The target is a Bacillota protein containing a transcriptional coactivator p15 (PC4) C-terminal domain.

Target sequence: MARKSSEPIQFTIEETIGVLSTTANGWQKELNLVSWNGAQPKFDIRSWSPDHTKMGKGITLTNDEMAALKETIQAAGL

Starting nanobody, numbered sequentially along its chain: QVQLVESGGGLVQAGGSLRLSCGASGTPFIIDDMGWYRQASGKQRELVASISDDGSTNYADSVKGRFTISRDNAKNTVYLQMNSLKPEDTAVYYCKASVYVADEEYDYWGQGTQVTVSS

Predicted starting complex, target first:
Amino acid sequence: MARKSSEPIQFTIEETIGVLSTTANGWQKELNLVSWNGAQPKFDIRSWSPDHTKMGKGITLTNDEMAALKETIQAAGL
Amino acid sequence: QVQLVESGGGLVQAGGSLRLSCGASGTPFIIDDMGWYRQASGKQRELVASISDDGSTNYADSVKGRFTISRDNAKNTVYLQMNSLKPEDTAVYYCKASVYVADEEYDYWGQGTQVTVSS
């Protein structure tokens, strides 16, 4: 894990792929394609405020990891 | 940009108490780890206490039983309750915050607050 000191964290949601769930206060757990600090977009699963200005914790997946996830889900019959 | 602001330092007699606060602003993120480090004159900066967003804590041996770290996630604020202070606790105390995103760790430091414990 690389360490970055005092560097800003910027993000752009390049594509909204799907909503997995919505809480009573309007936060949505989403699968999106997100660019962090201008880097190549990666798949991202996390909760977002309704206006996407705030975010919860989440996980980032590369294209290869998303492909592996797809195969894993299919193998499990989900 | 994440900014950390410490407060609560000062001069106190040995055996006394101080409460440090550090507020984080300028982030849409929940801060993953928050903590306090200190640096006495002529020494390296050392960990005093840290707390994760799930409440897990870690303390330097020299402060166990005397210092208590806590946080308020809604305010992105970390606190250090410092009891039974000793002259050896004299140092500049720095707040640190860490955010883990996209397999990167982003570290942020406050400018420090002086704590002086007189005998």

Every structure and every effect on binding described here came from computation, not experiment.

## Trial 1

E105L+D107Y replaced two CDR3 acids, both salt-bridged to target R3. Computed binding held level, and the starting design remained the incumbent. Both new residues lay against R3 and kept their backbone hydrogen bonds to the target's N-terminal segment, while binder K96 no longer sat near R3's like charge. These features may have offset the lost salt bridges.

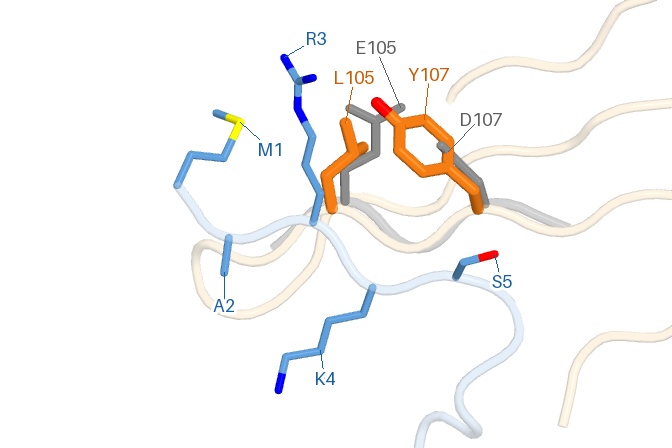
E105L+D107Y beside target M1 to S5, with old side chains gray, new ones orange and target residues blue. Dashes in these pictures mark polar contacts in a single prediction; the text counts only contacts that most of the models share.

## Trial 2

I31L+S56N+D107E changed two CDR1 and CDR2 residues with no steady target contact and lengthened the acid paired with target R3. Computed binding stayed about the same. The variant could not be placed reliably, so its contacts were unknown.

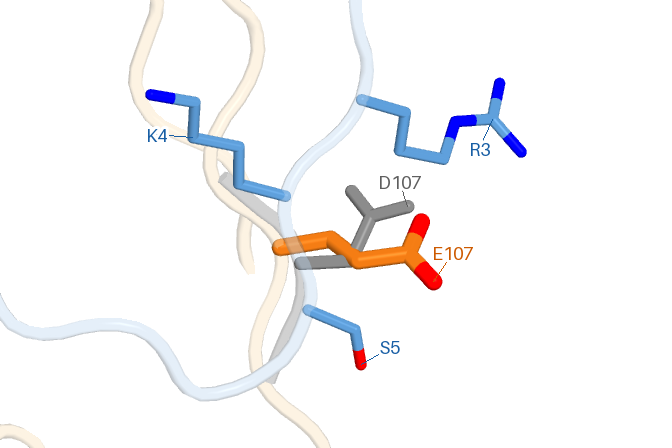
D107E near target R3, K4 and S5.

## Trial 3

V101L+Y108N altered CDR3, where V101 rested on target I9 and W36, and Y108 lay along target S6 and E7, hydrogen-bonding to E7's backbone. Computed binding went down. No dependable model emerged, but leucine may have fitted poorly, or asparagine may have been too short to replace tyrosine.

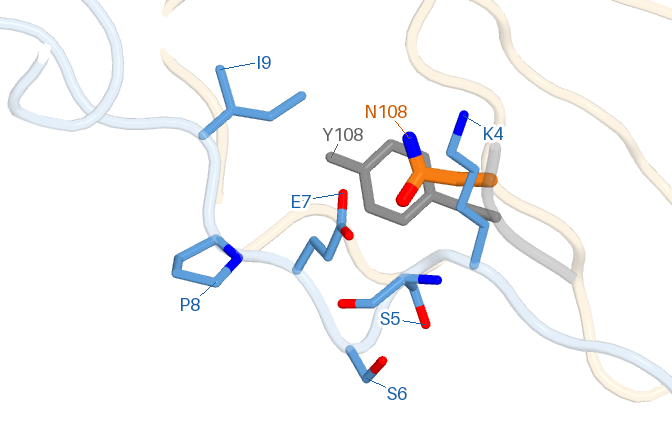
Y108N alongside target K4 to I9.

## Trial 4

P28Q+D53W+Y100R touched all three loops. P28 had a backbone hydrogen bond to target M55, D53 a salt bridge to target K57, and Y100 a contact with target M1. Computed binding was essentially unchanged. Q28 reached target F11 and T53, and R100 added a backbone hydrogen bond to K57, perhaps compensating for W53, which made no lasting contact.

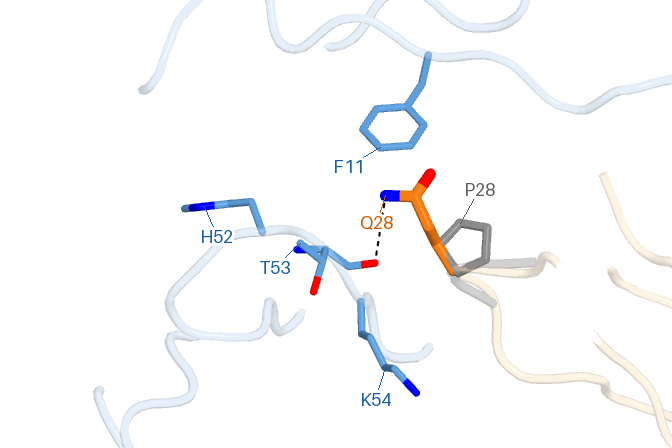
P28Q with target F11, H52, T53 and K54.

## Trial 5

P28I+F29L replaced the CDR1 proline bonded to target M55 and the phenylalanine nestled against target I9, W36 and M55. The result was no real change in computed binding. I28 gained target F11 and T53, while the smaller L29 lost W36, plausibly an even trade.

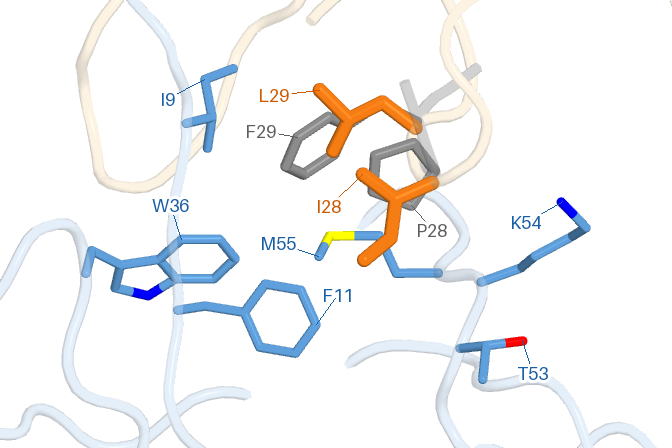
P28I+F29L among target I9, F11, W36 and M55.

## Trial 6

F29L+E104D paired the same leucine with a shortening of the CDR3 acid that leaned on target K4. Again computed binding held steady. D104 formed a salt bridge with K4 and a hydrogen bond to target A2's backbone, and L29 again missed target W36. That aromatic contact appeared dispensable.

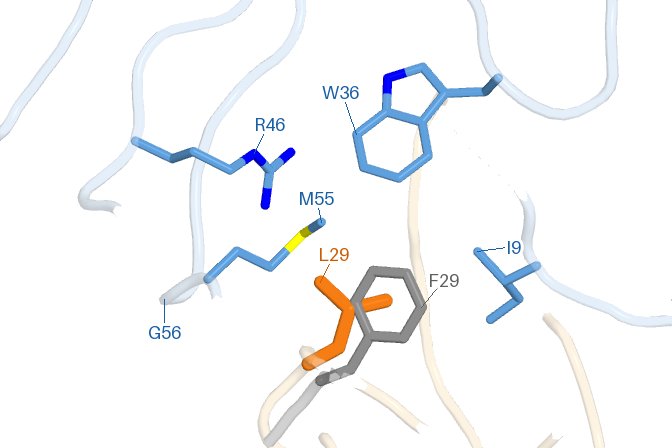
F29L near target I9, W36, R46, M55 and G56.

## Trial 7

D103P+E105N+D107N removed three CDR3 acids. D103 only grazed target M1 and A2, whereas E105 and D107 bonded to the neighboring target backbone and paired with R3. Computed binding fell, and the binder's placement was uncertain. Asparagine may have lacked the bulk that compensated for lost charge in trial 1, or proline may have distorted the loop.

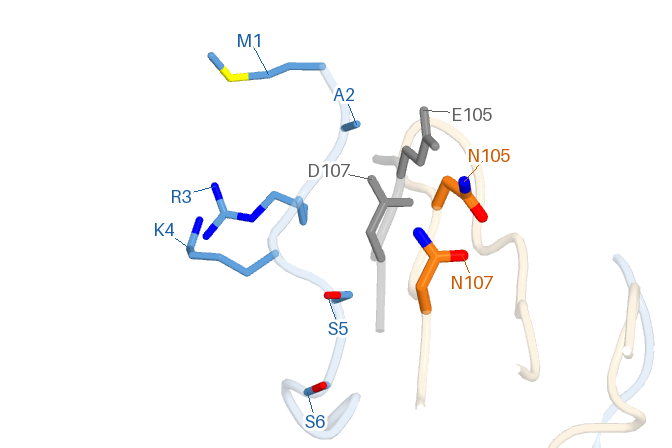
E105N and D107N along target M1 to S6.

## Trial 8

D32R+D103F reversed the charge of a CDR1 acid paired with target K57 and put a ring on D103, at the interface's edge. Computed binding went down. Without a trustworthy structure, repulsion between R32 and K57 was only a plausible explanation.

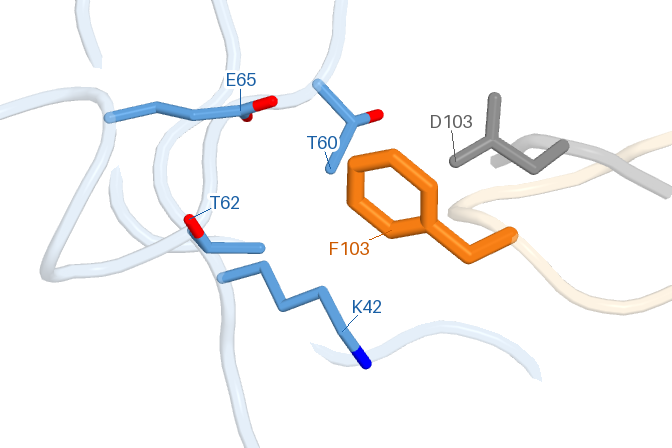
D103F with target K42, T60, T62 and E65.

## Trial 9

D107T+Y108N replaced the adjacent CDR3 residues that engaged target R3 and E7. A drop in computed binding followed, with no reliable placement. Y108N had now appeared in two declines, casting suspicion on it, although it was never tested alone.

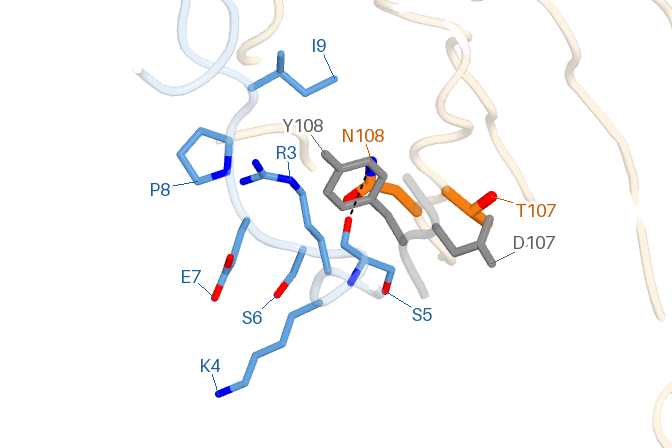
D107T+Y108N along target R3 to I9.

## Trial 10

F29Y+D53R added a hydroxyl to the ring beside target I9, W36 and M55, and reversed the CDR2 charge facing target K57. Computed binding declined, and the geometry was unresolved. Since losing D53 had been tolerated in trial 4, the cause may have been the added positive charge or the tyrosine.

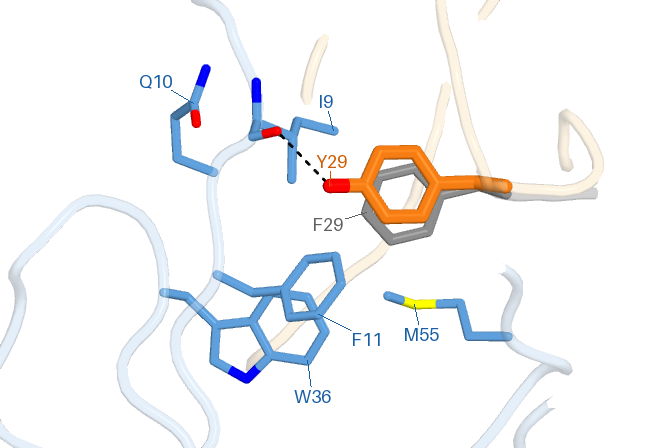
F29Y near target I9, Q10, F11, W36 and M55.

## Trial 11

D32L+D107S removed acids paired with target K57 and R3, respectively. Computed binding went down. No credible complex was obtained, but giving up salt bridges in both CDR1 and CDR3 may have loosened the hold on these basic residues.

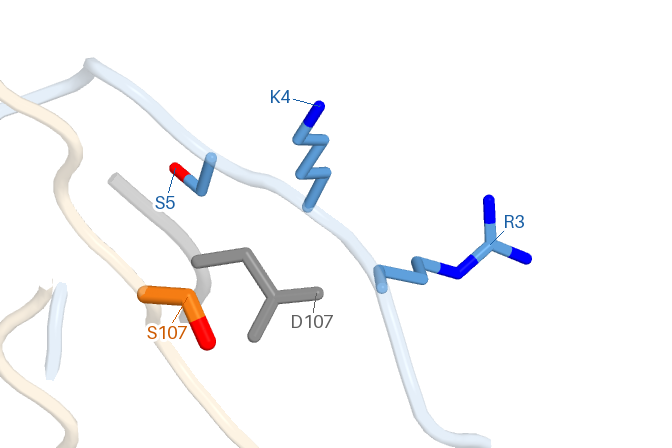
D107S beside target R3, K4 and S5.

## Trial 12

E104V+E105I put branched hydrocarbons in CDR3, where E104 touched target K4, and E105 touched target M1 and paired with R3. Computed binding went up, and this variant became the incumbent. V104 contacted target A2 and K4. I105 lost the salt bridge but still lay against M1 and R3, with its backbone bonds to A2 and K4 intact. Valine and isoleucine favor extended backbones, so together they probably suited this strand-like pairing while covering the nonpolar stems of R3 and K4.

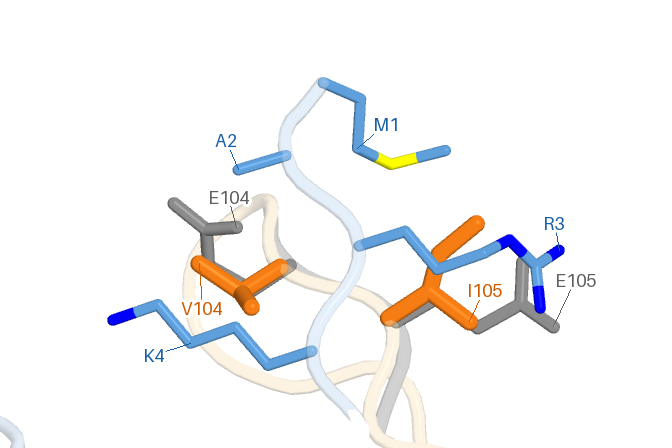
E104V+E105I against target M1 to K4.

## Trial 13

Y106F+Y108R changed two CDR3 tyrosines. Y106 lay against target K4, E7 and I9 and hydrogen-bonded to N37, while Y108 touched target S6 and bonded to E7's backbone. Computed binding fell sharply, leaving no dependable model. Phenylalanine lacks the hydroxyl that presumably engaged N37, and arginine added positive charge near an already basic segment, so either could have contributed.

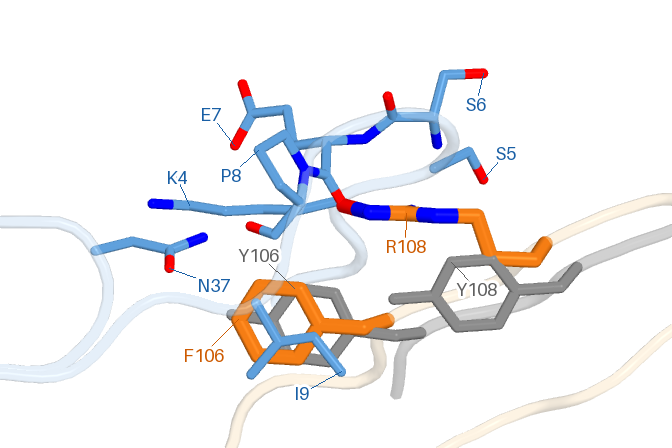
Y106F+Y108R with target K4 to I9 and N37.

## Trial 14

F29R+D103E replaced the CDR1 ring on target I9, W36 and M55, and lengthened the CDR3 acid that brushed target M1, A2 and K42. Computed binding rose, making this the incumbent. R29 lay along target M55 and G56, binder P28 took up contact with I9, and E103 gained a backbone hydrogen bond to A2. Either the resettled CDR1 or the extended CDR3 pairing could explain the gain.

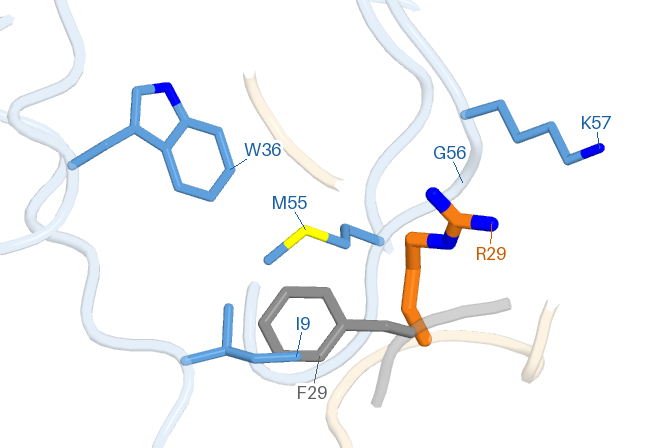
F29R near target I9, W36, M55, G56 and K57.

## Trial 15

Y100I+D107E replaced Y100, by then without a steady contact, and lengthened the acid paired with target R3. Computed binding did not move appreciably. I100 reached target M1 and E107 preserved the salt bridge and backbone bonds, but binder E103 lost its bond to target A2, possibly canceling any benefit.

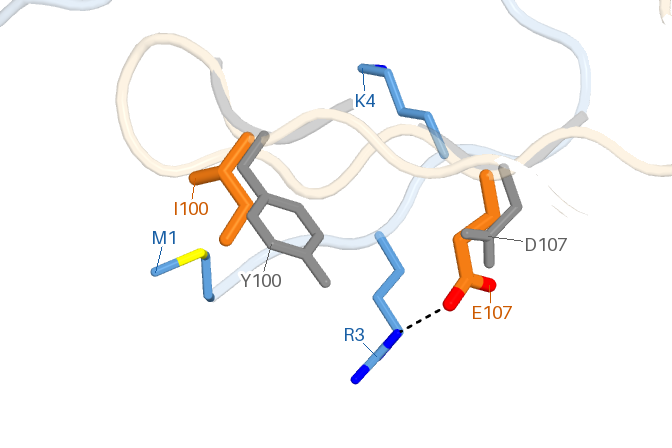
Y100I+D107E with target M1, R3 and K4.

## Trial 16

R29Y+D32T replaced the arginine along target M55 and G56 and the acid paired with target K57. Computed binding went down. Y29 settled against target I9, W36 and M55 and bonded to I9's backbone, but T32 made no steady contact. Binder P28 also lost I9 and M55, and E103 its bond to target A2. The new aromatic contacts apparently did not repay these losses.

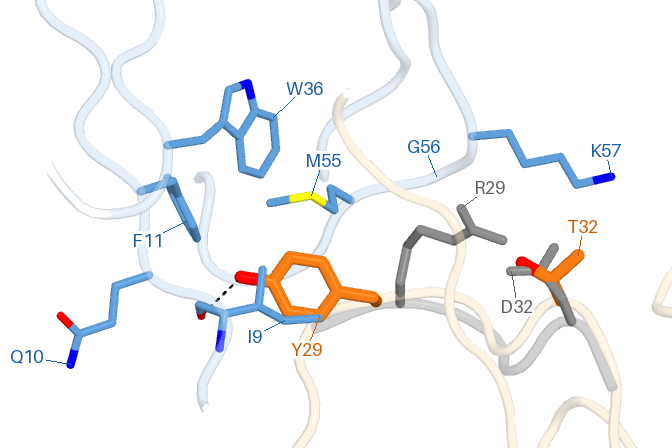
R29Y+D32T near target I9, W36, M55 and K57.

## Trial 17

D53N+Y106A neutralized a partner of target K57 and truncated the tyrosine engaging target K4, I9 and N37. The fall in computed binding was large, and the binder could not be placed with confidence. Y106A was the likelier cause, given the earlier tolerance for losing D53.

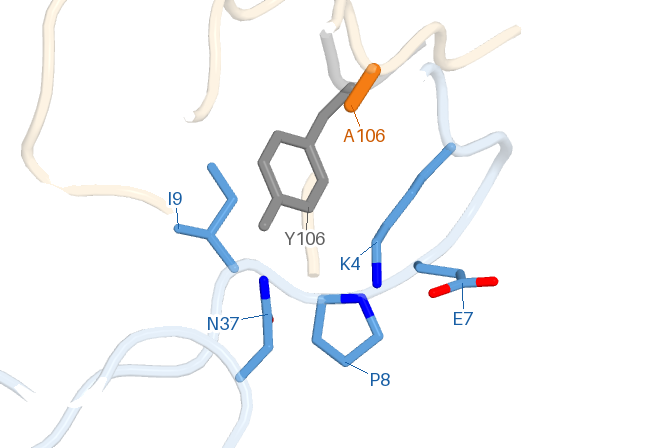
Y106A, overlaid on the earlier design's pose, with target K4, E7, P8, I9 and N37.

## Trial 18

P28L+Y100I+D107E combined trial 15's CDR3 replacements with one at P28, which touched target I9, F11 and M55 and bonded to M55's backbone. Computed binding went up, and all three were carried into the incumbent. I100 and E107 behaved as before. L28 rested on I9 and M55, binder T27 and R29 now made the backbone bonds to M55, and R29 reached target W27. The comparison with trial 15 credited P28L in this background, perhaps because removing proline let CDR1 realign along M55.

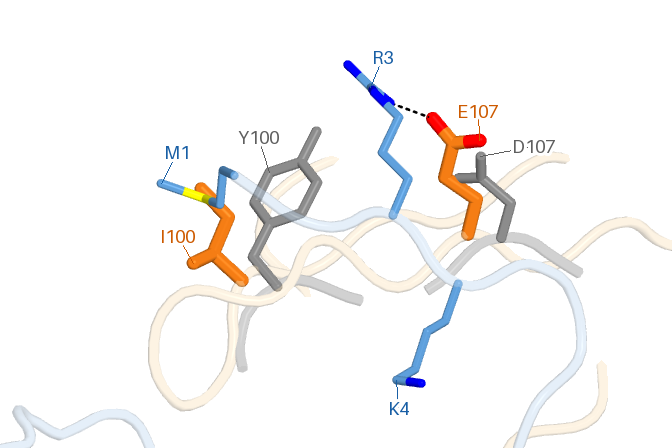
Y100I and D107E beside target M1, R3 and K4.

## Trial 19

L28H+R29Q+Y106P replaced the leucine on target I9 and M55, the arginine on target W27 and G56, and the tyrosine bonded to target N37. Computed binding dropped steeply, with no reliable structure. Proline removed Y106's ring and hydroxyl and may have disrupted CDR3's backbone pairing, though the CDR1 changes could also have hurt.

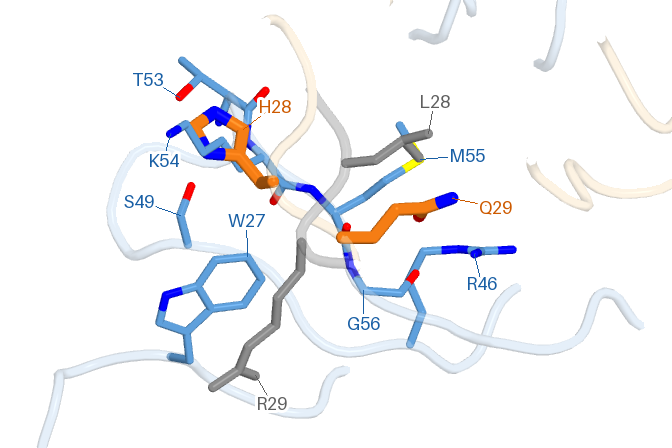
L28H and R29Q, overlaid on the earlier design's pose, near target W27, T53, K54, M55 and G56.

## The resulting design

The best design came from trial 18 and carried P28L+F29R+Y100I+D103E+E104V+E105I+D107E. Its computed binding was far above the start's, and its interface was predicted with moderate confidence.

Final sequence: QVQLVESGGGLVQAGGSLRLSCGASGTLRIIDDMGWYRQASGKQRELVASISDDGSTNYADSVKGRFTISRDNAKNTVYLQMNSLKPEDTAVYYCKASVIVAEVIYEYWGQGTQVTVSS

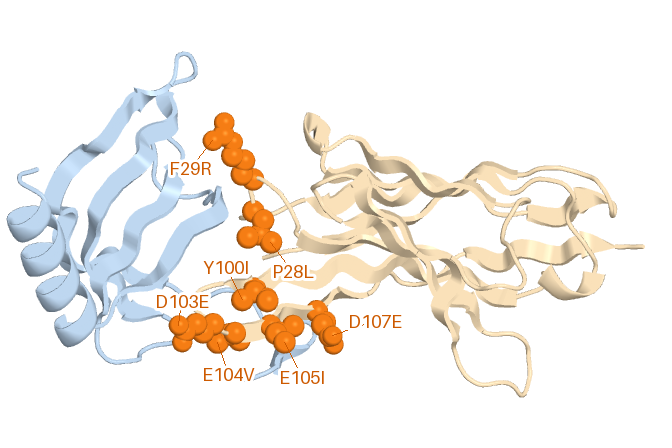
The final complex, with the target pale blue, the binder pale orange and side chains that differ from the start as orange spheres.

## What the target wants

The predictions favored a CDR3 running along the target's N-terminal segment, with binder positions 105 and 107 bonding to the backbone of A2, K4 and S6. Branched hydrophobic residues suited 104 and 105 together. Position 107 accepted either acid facing target R3, or a bulky tyrosine, whereas small neutral residues appeared only in declines. Both tyrosines looked worth keeping: every variant replacing Y106 fell steeply, and every one replacing Y108 fell, though always alongside other changes.

Binder V101 and A102 supplied nonpolar contact with target W36, and V101 with I9. In CDR1, the predictions favored leucine at 28 against target I9 and M55, with arginine at 29 and backbone bonds to M55 on either side of the leucine. Of the acids facing target K57, D32 seemed less expendable than D53. They argued against arginine at either of those positions, tyrosine at 29 and proline within the paired stretch of CDR3, although none of these was tested alone.